# A helical minibinder against bacterial ribosome-recycling factor

The surface covered on bacterial ribosome-recycling factor combined two loop tyrosines, a stretch of strand, and helical segments bearing acidic and nonpolar side chains. A 66-residue minibinder lay across it, making contact mainly through its first two helices. All structures here were modelled, and every verdict on binding is a prediction drawn from the computed interface, not a measurement.

Target sequence: MDSVINEFKNQTQKIIEHLKEELKSIRTGRANPAILESIIVETYGGQTKLKLMELSQITVDDPTLLKVSPYDPSTIQDIEKAILRSPLGFNPQMQGTKIMVRVPALSEEQRLKLVKVINHKVEEKKTIIRNLRDDARKKIKKLLEEKIISEDQKYRLEKDIDSVTQNLMSAMQEIKDRKEQDVMEV

Starting binder: MSVAQLAAILENVQRQFAENESPRQSRNSRRLISAVKEVLIKEIRRELRRTGGSPELEALLAEVMQ

The predicted pose of the binder on its target:
Amino acid sequence: MDSVINEFKNQTQKIIEHLKEELKSIRTGRANPAILESIIVETYGGQTKLKLMELSQITVDDPTLLKVSPYDPSTIQDIEKAILRSPLGFNPQMQGTKIMVRVPALSEEQRLKLVKVINHKVEEKKTIIRNLRDDARKKIKKLLEEKIISEDQKYRLEKDIDSVTQNLMSAMQEIKDRKEQDVMEV
Amino acid sequence: MSVAQLAAILENVQRQFAENESPRQSRNSRRLISAVKEVLIKEIRRELRRTGGSPELEALLAEVMQ
């Protein structure tokens, strides 16, 4: 009986999680340590390769500036070289024992294109959720026709499905608005 | 890089992470410490072959391999 609503909740929760994951790949207008974390650094005389996150603390000094603080200062030149040679196109600048990395701002044209991508992804997921809702309502109708549930139970299940759907639509809109704001912020 | 320089690096990195309990930094510190230990062990063994042995180097090697 409750398996229809529980199945619907599980299916739609997976859709929300997929949306969040897909939106993580969309660069915001602000600097984020994740941009640099996976850069491979050859250090200690070329004898080892470590990720930048393993060699240093990466912090955000302001929305366009990342600070790389090596745990071992002797690696700083190897780190600078690795950032320069990465495909990311950043120009690191040494400041004493730290490296400053300016993250170029997205142009207005680039930000508007990303907003369109965000909107498209969210609308795609809303359509999937509407289809899942329609499938769940068909299952409920079939249960009534097979006399497994009463008319009162059908009404209650349909109201529950609709309530969950409305909450999901509102949650996806909040996710969209937050991400669009993050991308458009200078 | 000399044995002395690598040993100092290892000690400084170990001290720095002993003062931090963040789970994320704990994983990163283990990888960095392991990498420095591997380089130090290699350099100690190279120096032992060059000099024919040293009680100080053998003691350091044993300590690092713990």
């Amino acid at each position: 009986m409750d398996s229809v609503i529980n199945e619907f909740k599980n299916q739609t929760q997976k859709i929300i999680e997929h949306l969040k994951e897909e939106l993580k790949s969309i660069r915001t207008g602000r600097a984020n340590p994740a941009i640099l974390e996976s850069i491979i650094v050859e250090t200690y005389g070329g004898q080892t390769k470590l990720k930048l996150m393993e060699l240093s603390q990466i912090t955000v000094d302001d929305p366009t500036l990342l600070k790389v603080s090596p745990y071992d200062p002797s690696t700083i030149q190897d780190i600078e070289k690795a950032i320069l040679r990465s495909p990311l196109g950043f120009n690191p600048q040494m400041q004493g024992t730290k490296i400053m990395v300016r993250v170029p701002a997205l142009s207005e044209e680039q930000r508007l294109k990303l907003v369109k991508v965000i909107n498209h992804k969210v609308e795609e997921k809303k359509t999937i959720i509407r289809n899942l809702r329609d499938d769940a309502r068909k299952k409920i109708k079939k249960l009534l026709e097979e006399k497994i549930i009463s008319e009162d139970q059908k009404y209650r299940l349909e109201k529950d499905i609709d309530s969950v759907t409305q909450n999901l639509m509102s949650a996806m809109q909040e996710i969209k608005d937050r991400k669009e704001q993050d991308v458009m912020e200078v | 890089m000399s044995v002395a320089q690598l040993a100092a690096i290892l000690e400084n990195v170990q001290r720095q992470f002993a003062e931090n309990e963040s789970p994320r930094q704990s994983r990163n510190s283990r990888r960095l410490i392991s990498a420095v230990k591997e380089v130090l062990i290699k350099e100690i063994r190279r120096e032992l072959r060059r000099t024919g042995g040293s009680p100080e180097l053998e003691a350091l090697l044993a300590e690092v391999m713990q």

In the starting model, binder helix 1 faced target Tyr71 and Asp72. Helix 2 also reached Tyr71, along with target Glu37, Tyr44, the strand residues Gln47, Thr48 and Leu50, and the helical pair Met53 and Glu54. Each mutant was built from and compared with the parent, meaning the best design up to that point. All swaps were in the binder.

## Around target Tyr71 and Glu54

The first mutant combined Q16V, N28L and R31Y. Binder Gln16 had lain against target Tyr71 and hydrogen-bonded to its backbone, Asn28 had bonded to the backbone of target Met53, and both Asn28 and Arg31 had rested on target Glu54. Set against the parent, its predicted binding was inferior, and it was dropped. Val16 only grazed Tyr71, while Leu28 met Met53 and Glu54, and Tyr31 stayed on Glu54. Nonpolar side chains cannot hydrogen-bond to a backbone, and the new packing probably did not repay that loss.

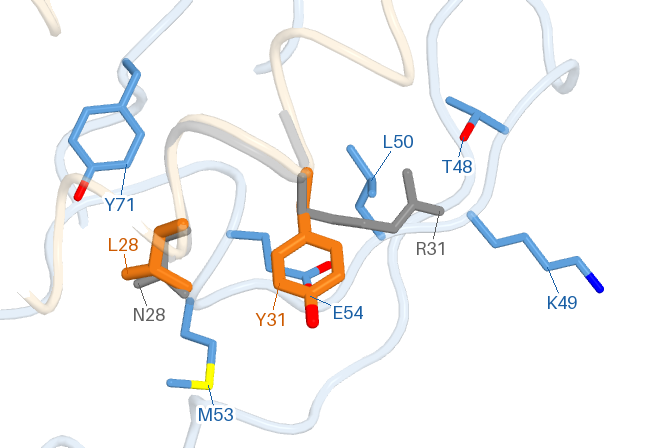
N28L and R31Y near target Met53, Glu54 and Tyr71, with old side chains in gray, new ones in orange and target residues in blue. Dashes in these pictures mark polar contacts in a single prediction; the discussion ignores those that don't recur across predictions.

F17L and V39A changed binder Phe17, which had sat against target Tyr71, and Val39, which had touched target Tyr44 and Gln47. The pair sharply weakened predicted binding. The model could not place this mutant reliably; trimming nonpolar side chains on both helices may have left too little to seat it.

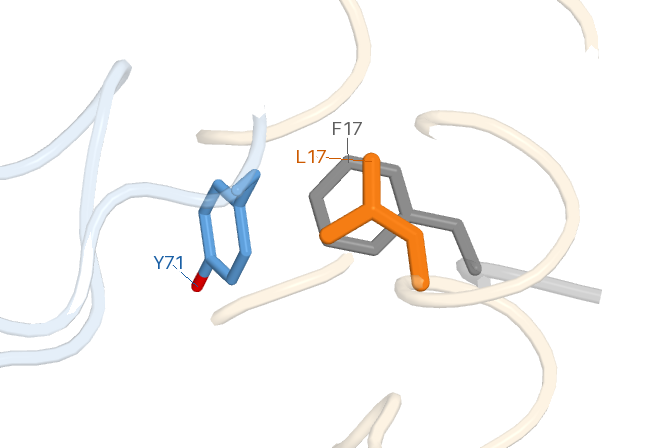
F17L beside target Tyr71.

Q14K and L32H altered binder Gln14, which had no lasting contact with the target, and Leu32, a neighbor of target Tyr71. The model expected binding to hold, and the parent was retained. Lys14 stayed clear of the target. His32 instead of touching Tyr71 lay against target Tyr44 and Leu55, with hydrogen bonds to Tyr44 and the Glu54 backbone. Its ring can both pack and hydrogen-bond, so the exchange of contacts may have come out even.

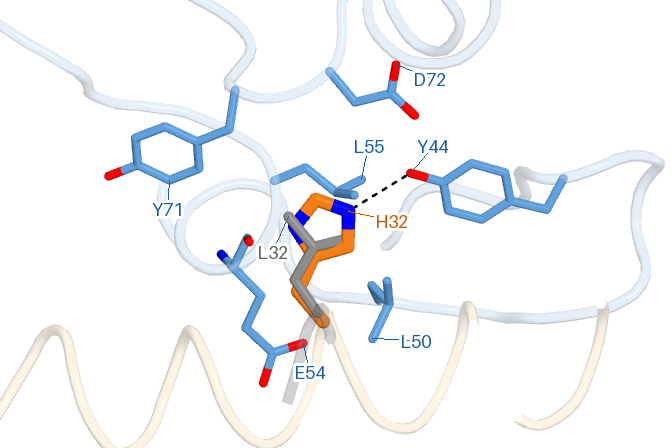
L32H among target Tyr44, Glu54, Leu55 and Tyr71.

The next mutant carried F17R, R24E and K42Q. Besides the contact of Phe17 with Tyr71, these involved binder Arg24, salt-bridged to target Glu37, and Lys42, which had brushed target Gln47. Its computed binding was far inferior to the parent's. None of the new side chains kept a stable contact, and Gln16 lost its bond to the Tyr71 backbone. Putting an acid where a base had paired with Glu37 was a plausible cost, as was losing the aromatic ring.

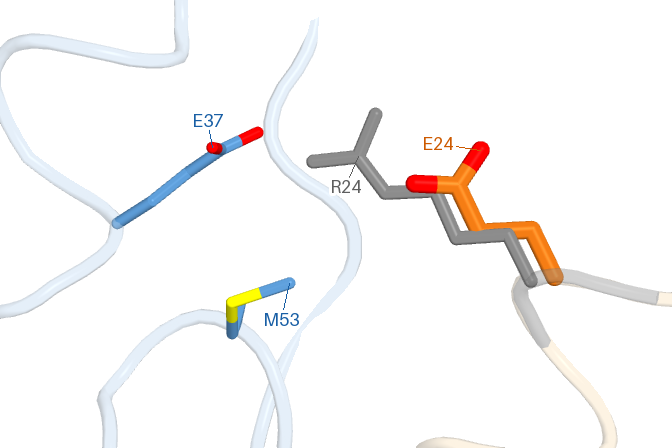
R24E with target Glu37 and Met53.

I9V and F17L shortened binder Ile9, which had rested on target Asp72, and again replaced Phe17 beside Tyr71. Together they weakened predicted binding. Val9 still reached Asp72 and Asn28 gained packing against Met53, but Leu17 did not stay on the target, which made it the likelier cause. The fall was milder than when F17L came with V39A, hinting that Val39 also mattered.

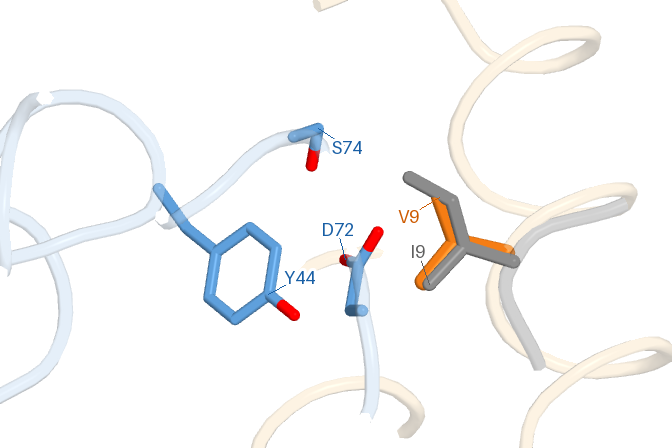
I9V near target Tyr44, Asp72 and Ser74.

Q16M, F17Y and R24N replaced the binder's Gln16 and Phe17, both on Tyr71, and Arg24, the partner of Glu37. The model expected binding to fall steeply and found no dependable arrangement for the complex. Methionine could not reproduce the amide's hydrogen bond, nor asparagine the salt bridge, though the cost could not be divided among the swaps.

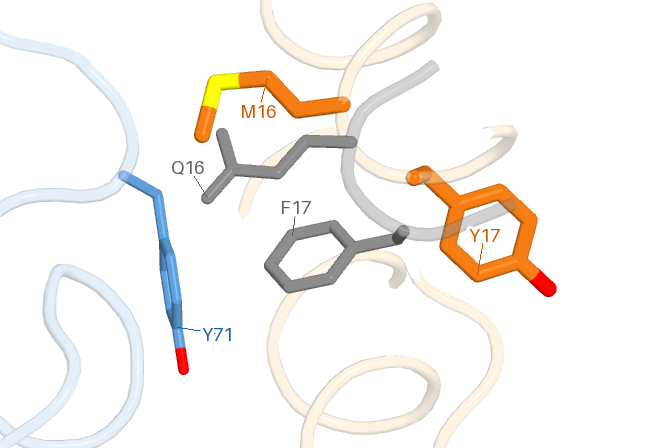
Q16M and F17Y next to target Tyr71.

## Helix 2 and the surface from target Tyr44 to Tyr71

L32G and K42S affected the contact of binder Leu32 with Tyr71 and the light touch of Lys42 on Gln47. Compared with the parent, modelled binding was much poorer. No trustworthy pose emerged. Glycine removes the side chain entirely and tends to loosen a helix, so it was the more obvious suspect.

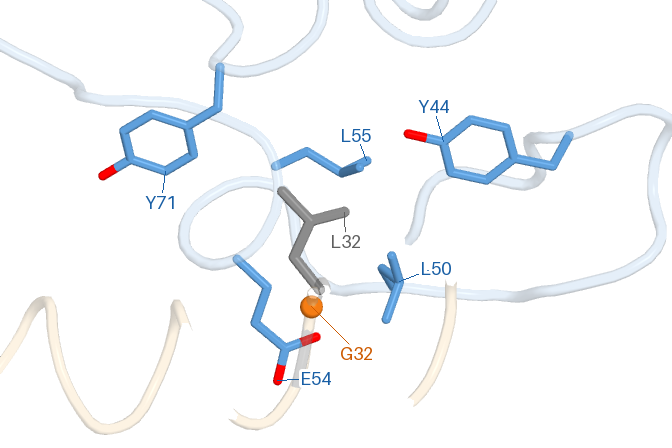
L32G near target Tyr44, Leu55 and Tyr71, with the mutant laid onto the parent's pose.

A35T and V39S changed binder Ala35, which had nestled against target Thr48 and Leu50, and Val39, against Tyr44 and Gln47. They greatly weakened predicted binding and left the binder's position uncertain. Both introduced hydroxyls, which are costly to bury without a partner, and the branched threonine may also have crowded the strand.

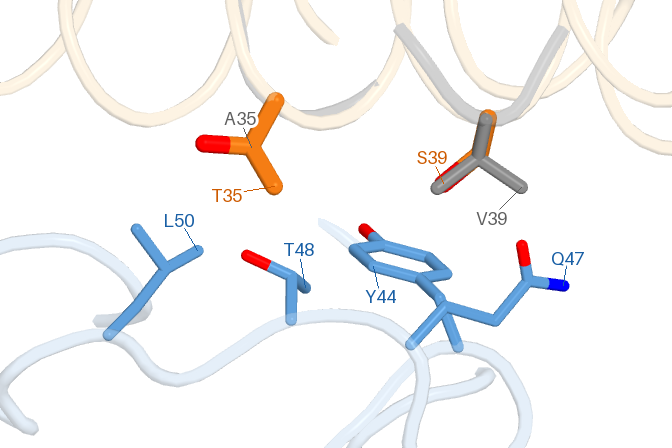
A35T and V39S by target Tyr44, Gln47, Thr48 and Leu50, with the mutant superimposed on the parent's pose.

F17Y and K42E added a hydroxyl to the binder ring beside Tyr71 and reversed the charge of the lysine skirting Gln47. For this pair, the model expected a large drop in binding. It gave no reliable complex to explain why: either the hydroxyl or the new acid could have been responsible.

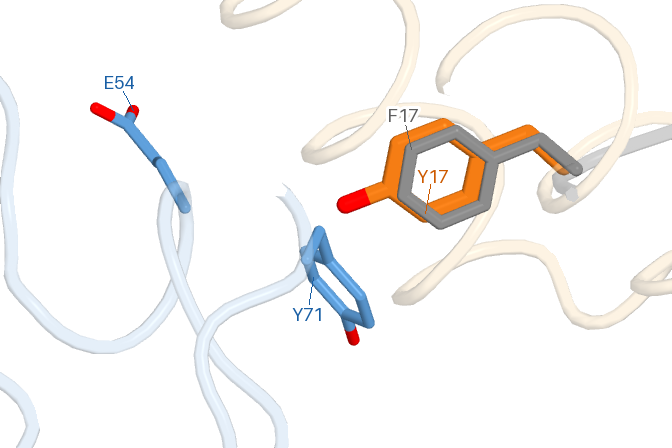
F17Y with target Glu54 and Tyr71.

F17Y was also paired with L32I, altering two binder residues that had flanked Tyr71. This mutant's predicted binding was far below the parent's. Its placement was again unresolved. Both swaps look conservative, so the space around Tyr71 may have been sensitive to small changes in polarity or branching.

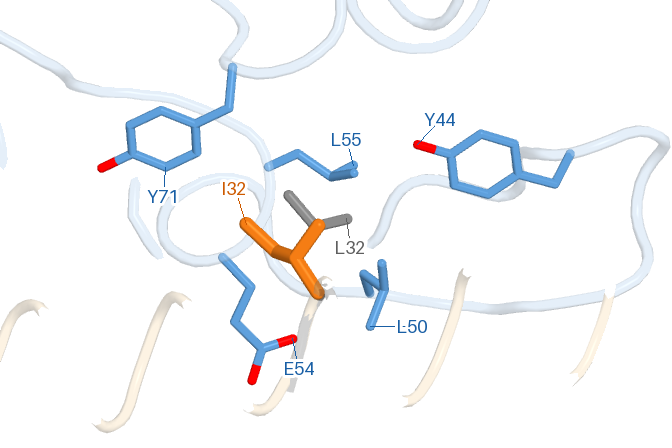
L32I near target Tyr44, Leu55 and Tyr71, with the mutant overlaid on the parent's pose.

V13D and L32I changed binder Val13, which had only skimmed target Asp72, and Leu32 on Tyr71. They severely weakened computed binding, with no convincing pose. An aspartate near Asp72 would be expected to repel it, although L32I, shared with the previous mutant, could have contributed.

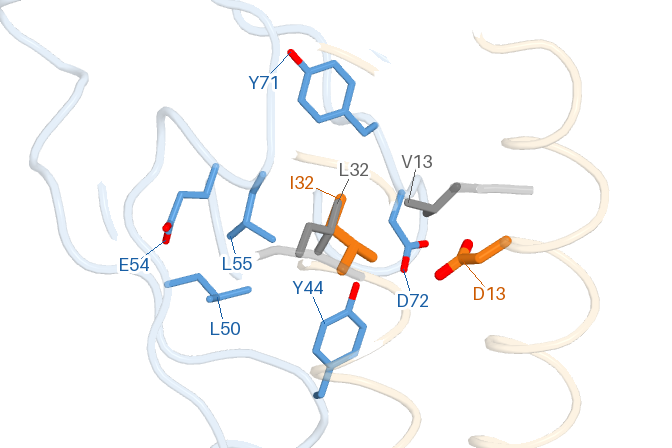
L32I and V13D around target Tyr44, Tyr71 and Asp72.

Q16L, R31Y and V36T replaced binder Gln16 on Tyr71, Arg31 on Glu54 and Val36 on Tyr44. The model expected binding to fall a long way and could not settle on a pose. The swaps removed a hydrogen-bonding amide, took a positive charge from beside an acid and made a nonpolar contact more polar. Any of these might have hurt.

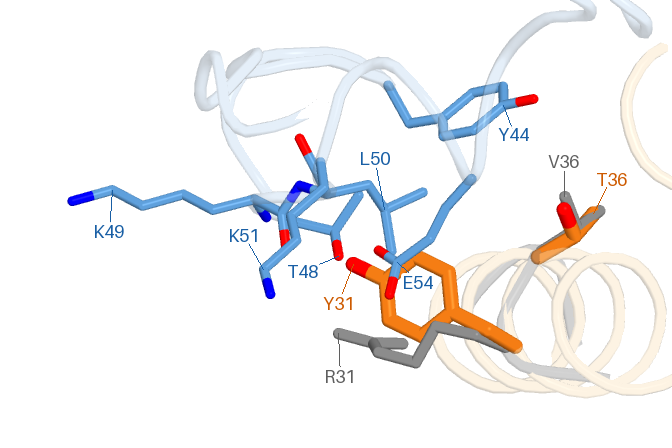
R31Y and V36T near target Tyr44, Leu50 and Glu54, with the mutant laid onto the parent's pose.

## Both helices along target Tyr71, Asp72 and Glu37

V13L, Q25M and S54G were tried together. Binder Val13 had grazed Asp72, Gln25 had grazed Tyr71, and Ser54 lay in a loop with no persistent target contact. Set against the parent, the mutant's predicted binding was superior, and it became the new parent with all three swaps. Leu13 now lay against Tyr71, whereas Met25 remained marginal and Gly54 stayed off the target. Leucine's longer nonpolar reach was the most visible explanation, but it was not tested alone.

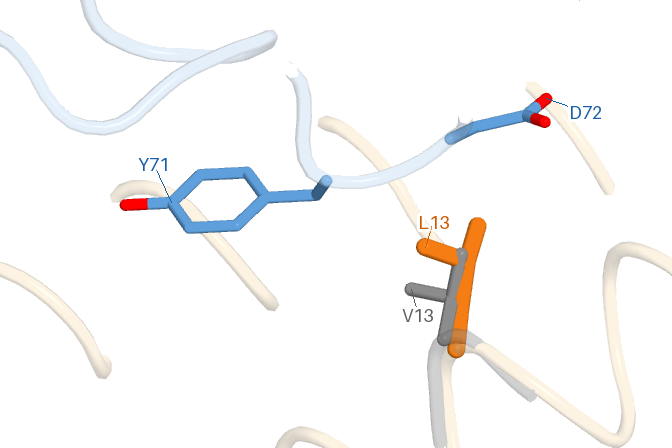
V13L beside target Tyr71 and Asp72.

Q16K, F17I and K42S changed binder Gln16 and Phe17 at Tyr71, along with Lys42 at the edge of Gln47. They weakened predicted binding by a wide margin. Lys16 still hydrogen-bonded to the Tyr71 backbone but no longer packed there, and Ile17 and Ser42 made no lasting contact. The binder shifted, and Asn28 lost its packing on Glu54. Keeping the hydrogen bond was apparently not enough once the packing around it went.

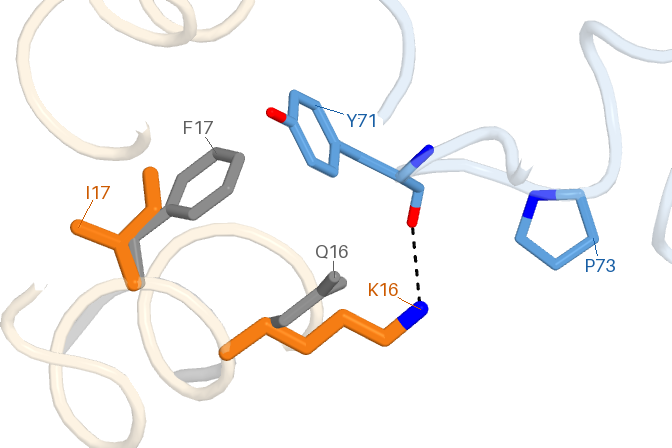
Q16K and F17I near target Tyr71 and Pro73.

M1P, F17L and L32H involved binder Met1, which had lightly touched target Tyr44 and Ser74, and Phe17 and Leu32, both on Tyr71. The model expected binding to fall sharply and offered no secure placement. L32H had been tolerated earlier with Phe17 present, so giving up both Tyr71 contacts at once may have been too much. The proline and the changed parent left that reading uncertain.

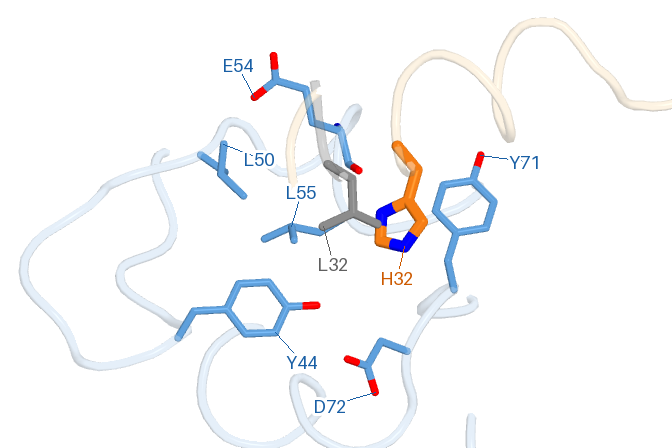
L32H surrounded by target Tyr44, Glu54, Leu55 and Tyr71.

R24F and N28D replaced binder Arg24, paired with Glu37, and Asn28, which had bonded to the Met53 backbone and rested on Glu54. Against the parent, modelled binding was far inferior. The binder moved, leaving Phe24 without a steady partner and Asp28 against Tyr44. Losing the salt bridge while bringing a negative charge near Glu54 probably disfavored the original position.

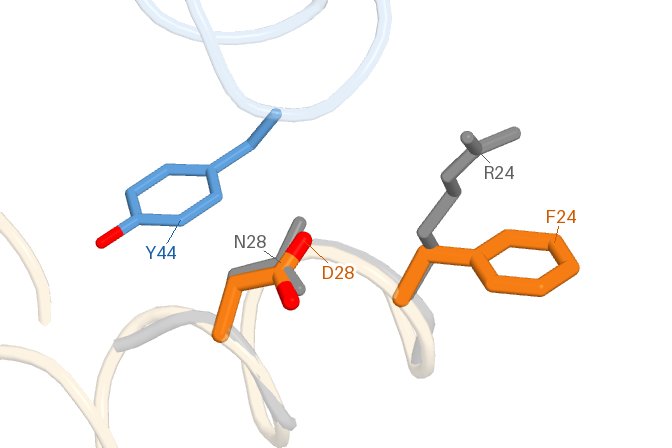
N28D and R24F with target Tyr44, the old binder laid onto the new pose.

## Target Tyr44, Tyr71 and Glu54

L6F and S29L changed binder Leu6, which had only just reached target Tyr44, and Ser29, which had no regular target contact. The pair improved predicted binding, and both were carried into a new parent. Phe6 rested on Tyr44 and Leu29 on Tyr71. Asn28 also gained contact with Tyr71, while Phe17 lost it. Larger nonpolar side chains plausibly covered more of each tyrosine, though their separate shares were unknown.

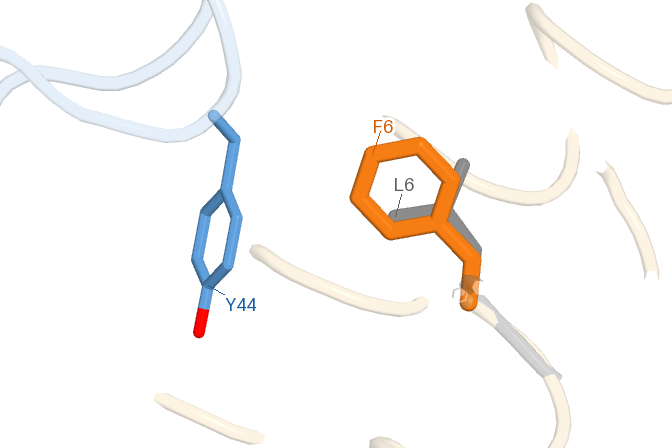
L6F next to target Tyr44.

N28T, R31P and E43Q followed. Binder Asn28 had bonded to the Met53 backbone and touched Glu54 and Tyr71, Arg31 by now both packed against and salt-bridged Glu54, and Glu43 had brushed Gln47. The model expected binding to fall, and the parent stayed. Thr28 lay on Met53 and hydrogen-bonded to Tyr71, Pro31 still touched Glu54, Gln43 had no stable contact, and Leu32 gained packing on Tyr44. These contacts apparently did not replace the backbone bond and salt bridge, and proline may have strained helix 2.

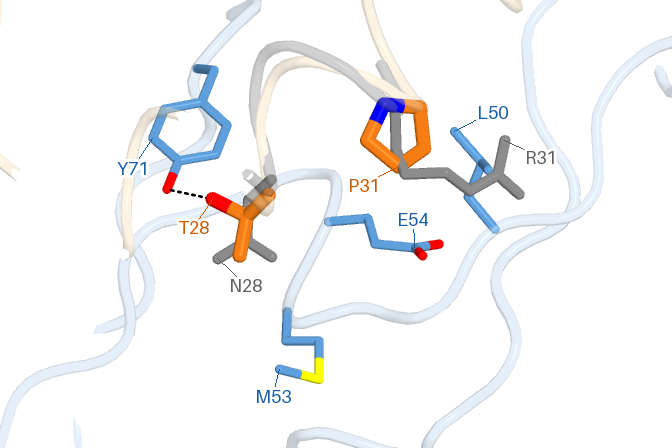
N28T and R31P near target Leu50, Met53, Glu54 and Tyr71.

## What this surface asks of a binder

The best design carried L6F, V13L, Q25M, S29L and S54G. Its predicted binding was far better than that of the starting binder, and its interface was modelled with confidence.

Final binder: MSVAQFAAILENLQRQFAENESPRMSRNLRRLISAVKEVLIKEIRRELRRTGGGPELEALLAEVMQ

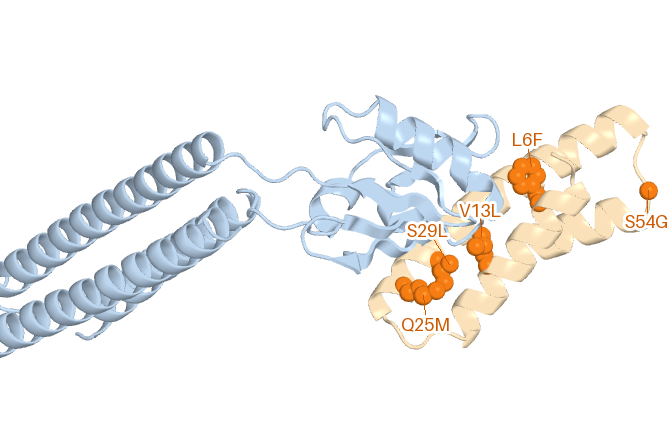
The whole final complex, with the target in pale blue, the binder in pale orange and side chains that differ from the start as orange spheres.

The predictions favored generous nonpolar coverage of the target's two tyrosines. In the final model, binder Leu13, Met25, Leu29 and Leu32 surrounded Tyr71, with Leu32 also reaching target Leu55, while binder Phe6 and Val36 covered Tyr44. Binder Ile9 on Asp72 and Val39 on Gln47 extended the packing. Both predicted gains included enlarging side chains that had made little or no contact.

The favored polar contacts came from binder amides, Gln16 and Asn28, bonding to the backbones of target Tyr71 and Met53, and from Arg24 and Arg31 pairing with target Glu37 and Glu54. Phe17 also looked worth keeping. Every mutant that replaced it was predicted to bind less well, although all carried other swaps and Phe17 no longer packed on Tyr71 in the final design.

The predictions argued against acids facing target Glu37, Glu54 or Asp72, glycine or proline within helix 2, and smaller or hydroxyl-bearing replacements across binder positions 35, 36 and 39. Position 32 appeared to need bulk of a suitable shape: leucine served, histidine was tolerated in one setting, and isoleucine appeared only in mutants with much poorer predicted binding. Since no swap was made alone, these preferences rest on combinations and remain inferences for any single position.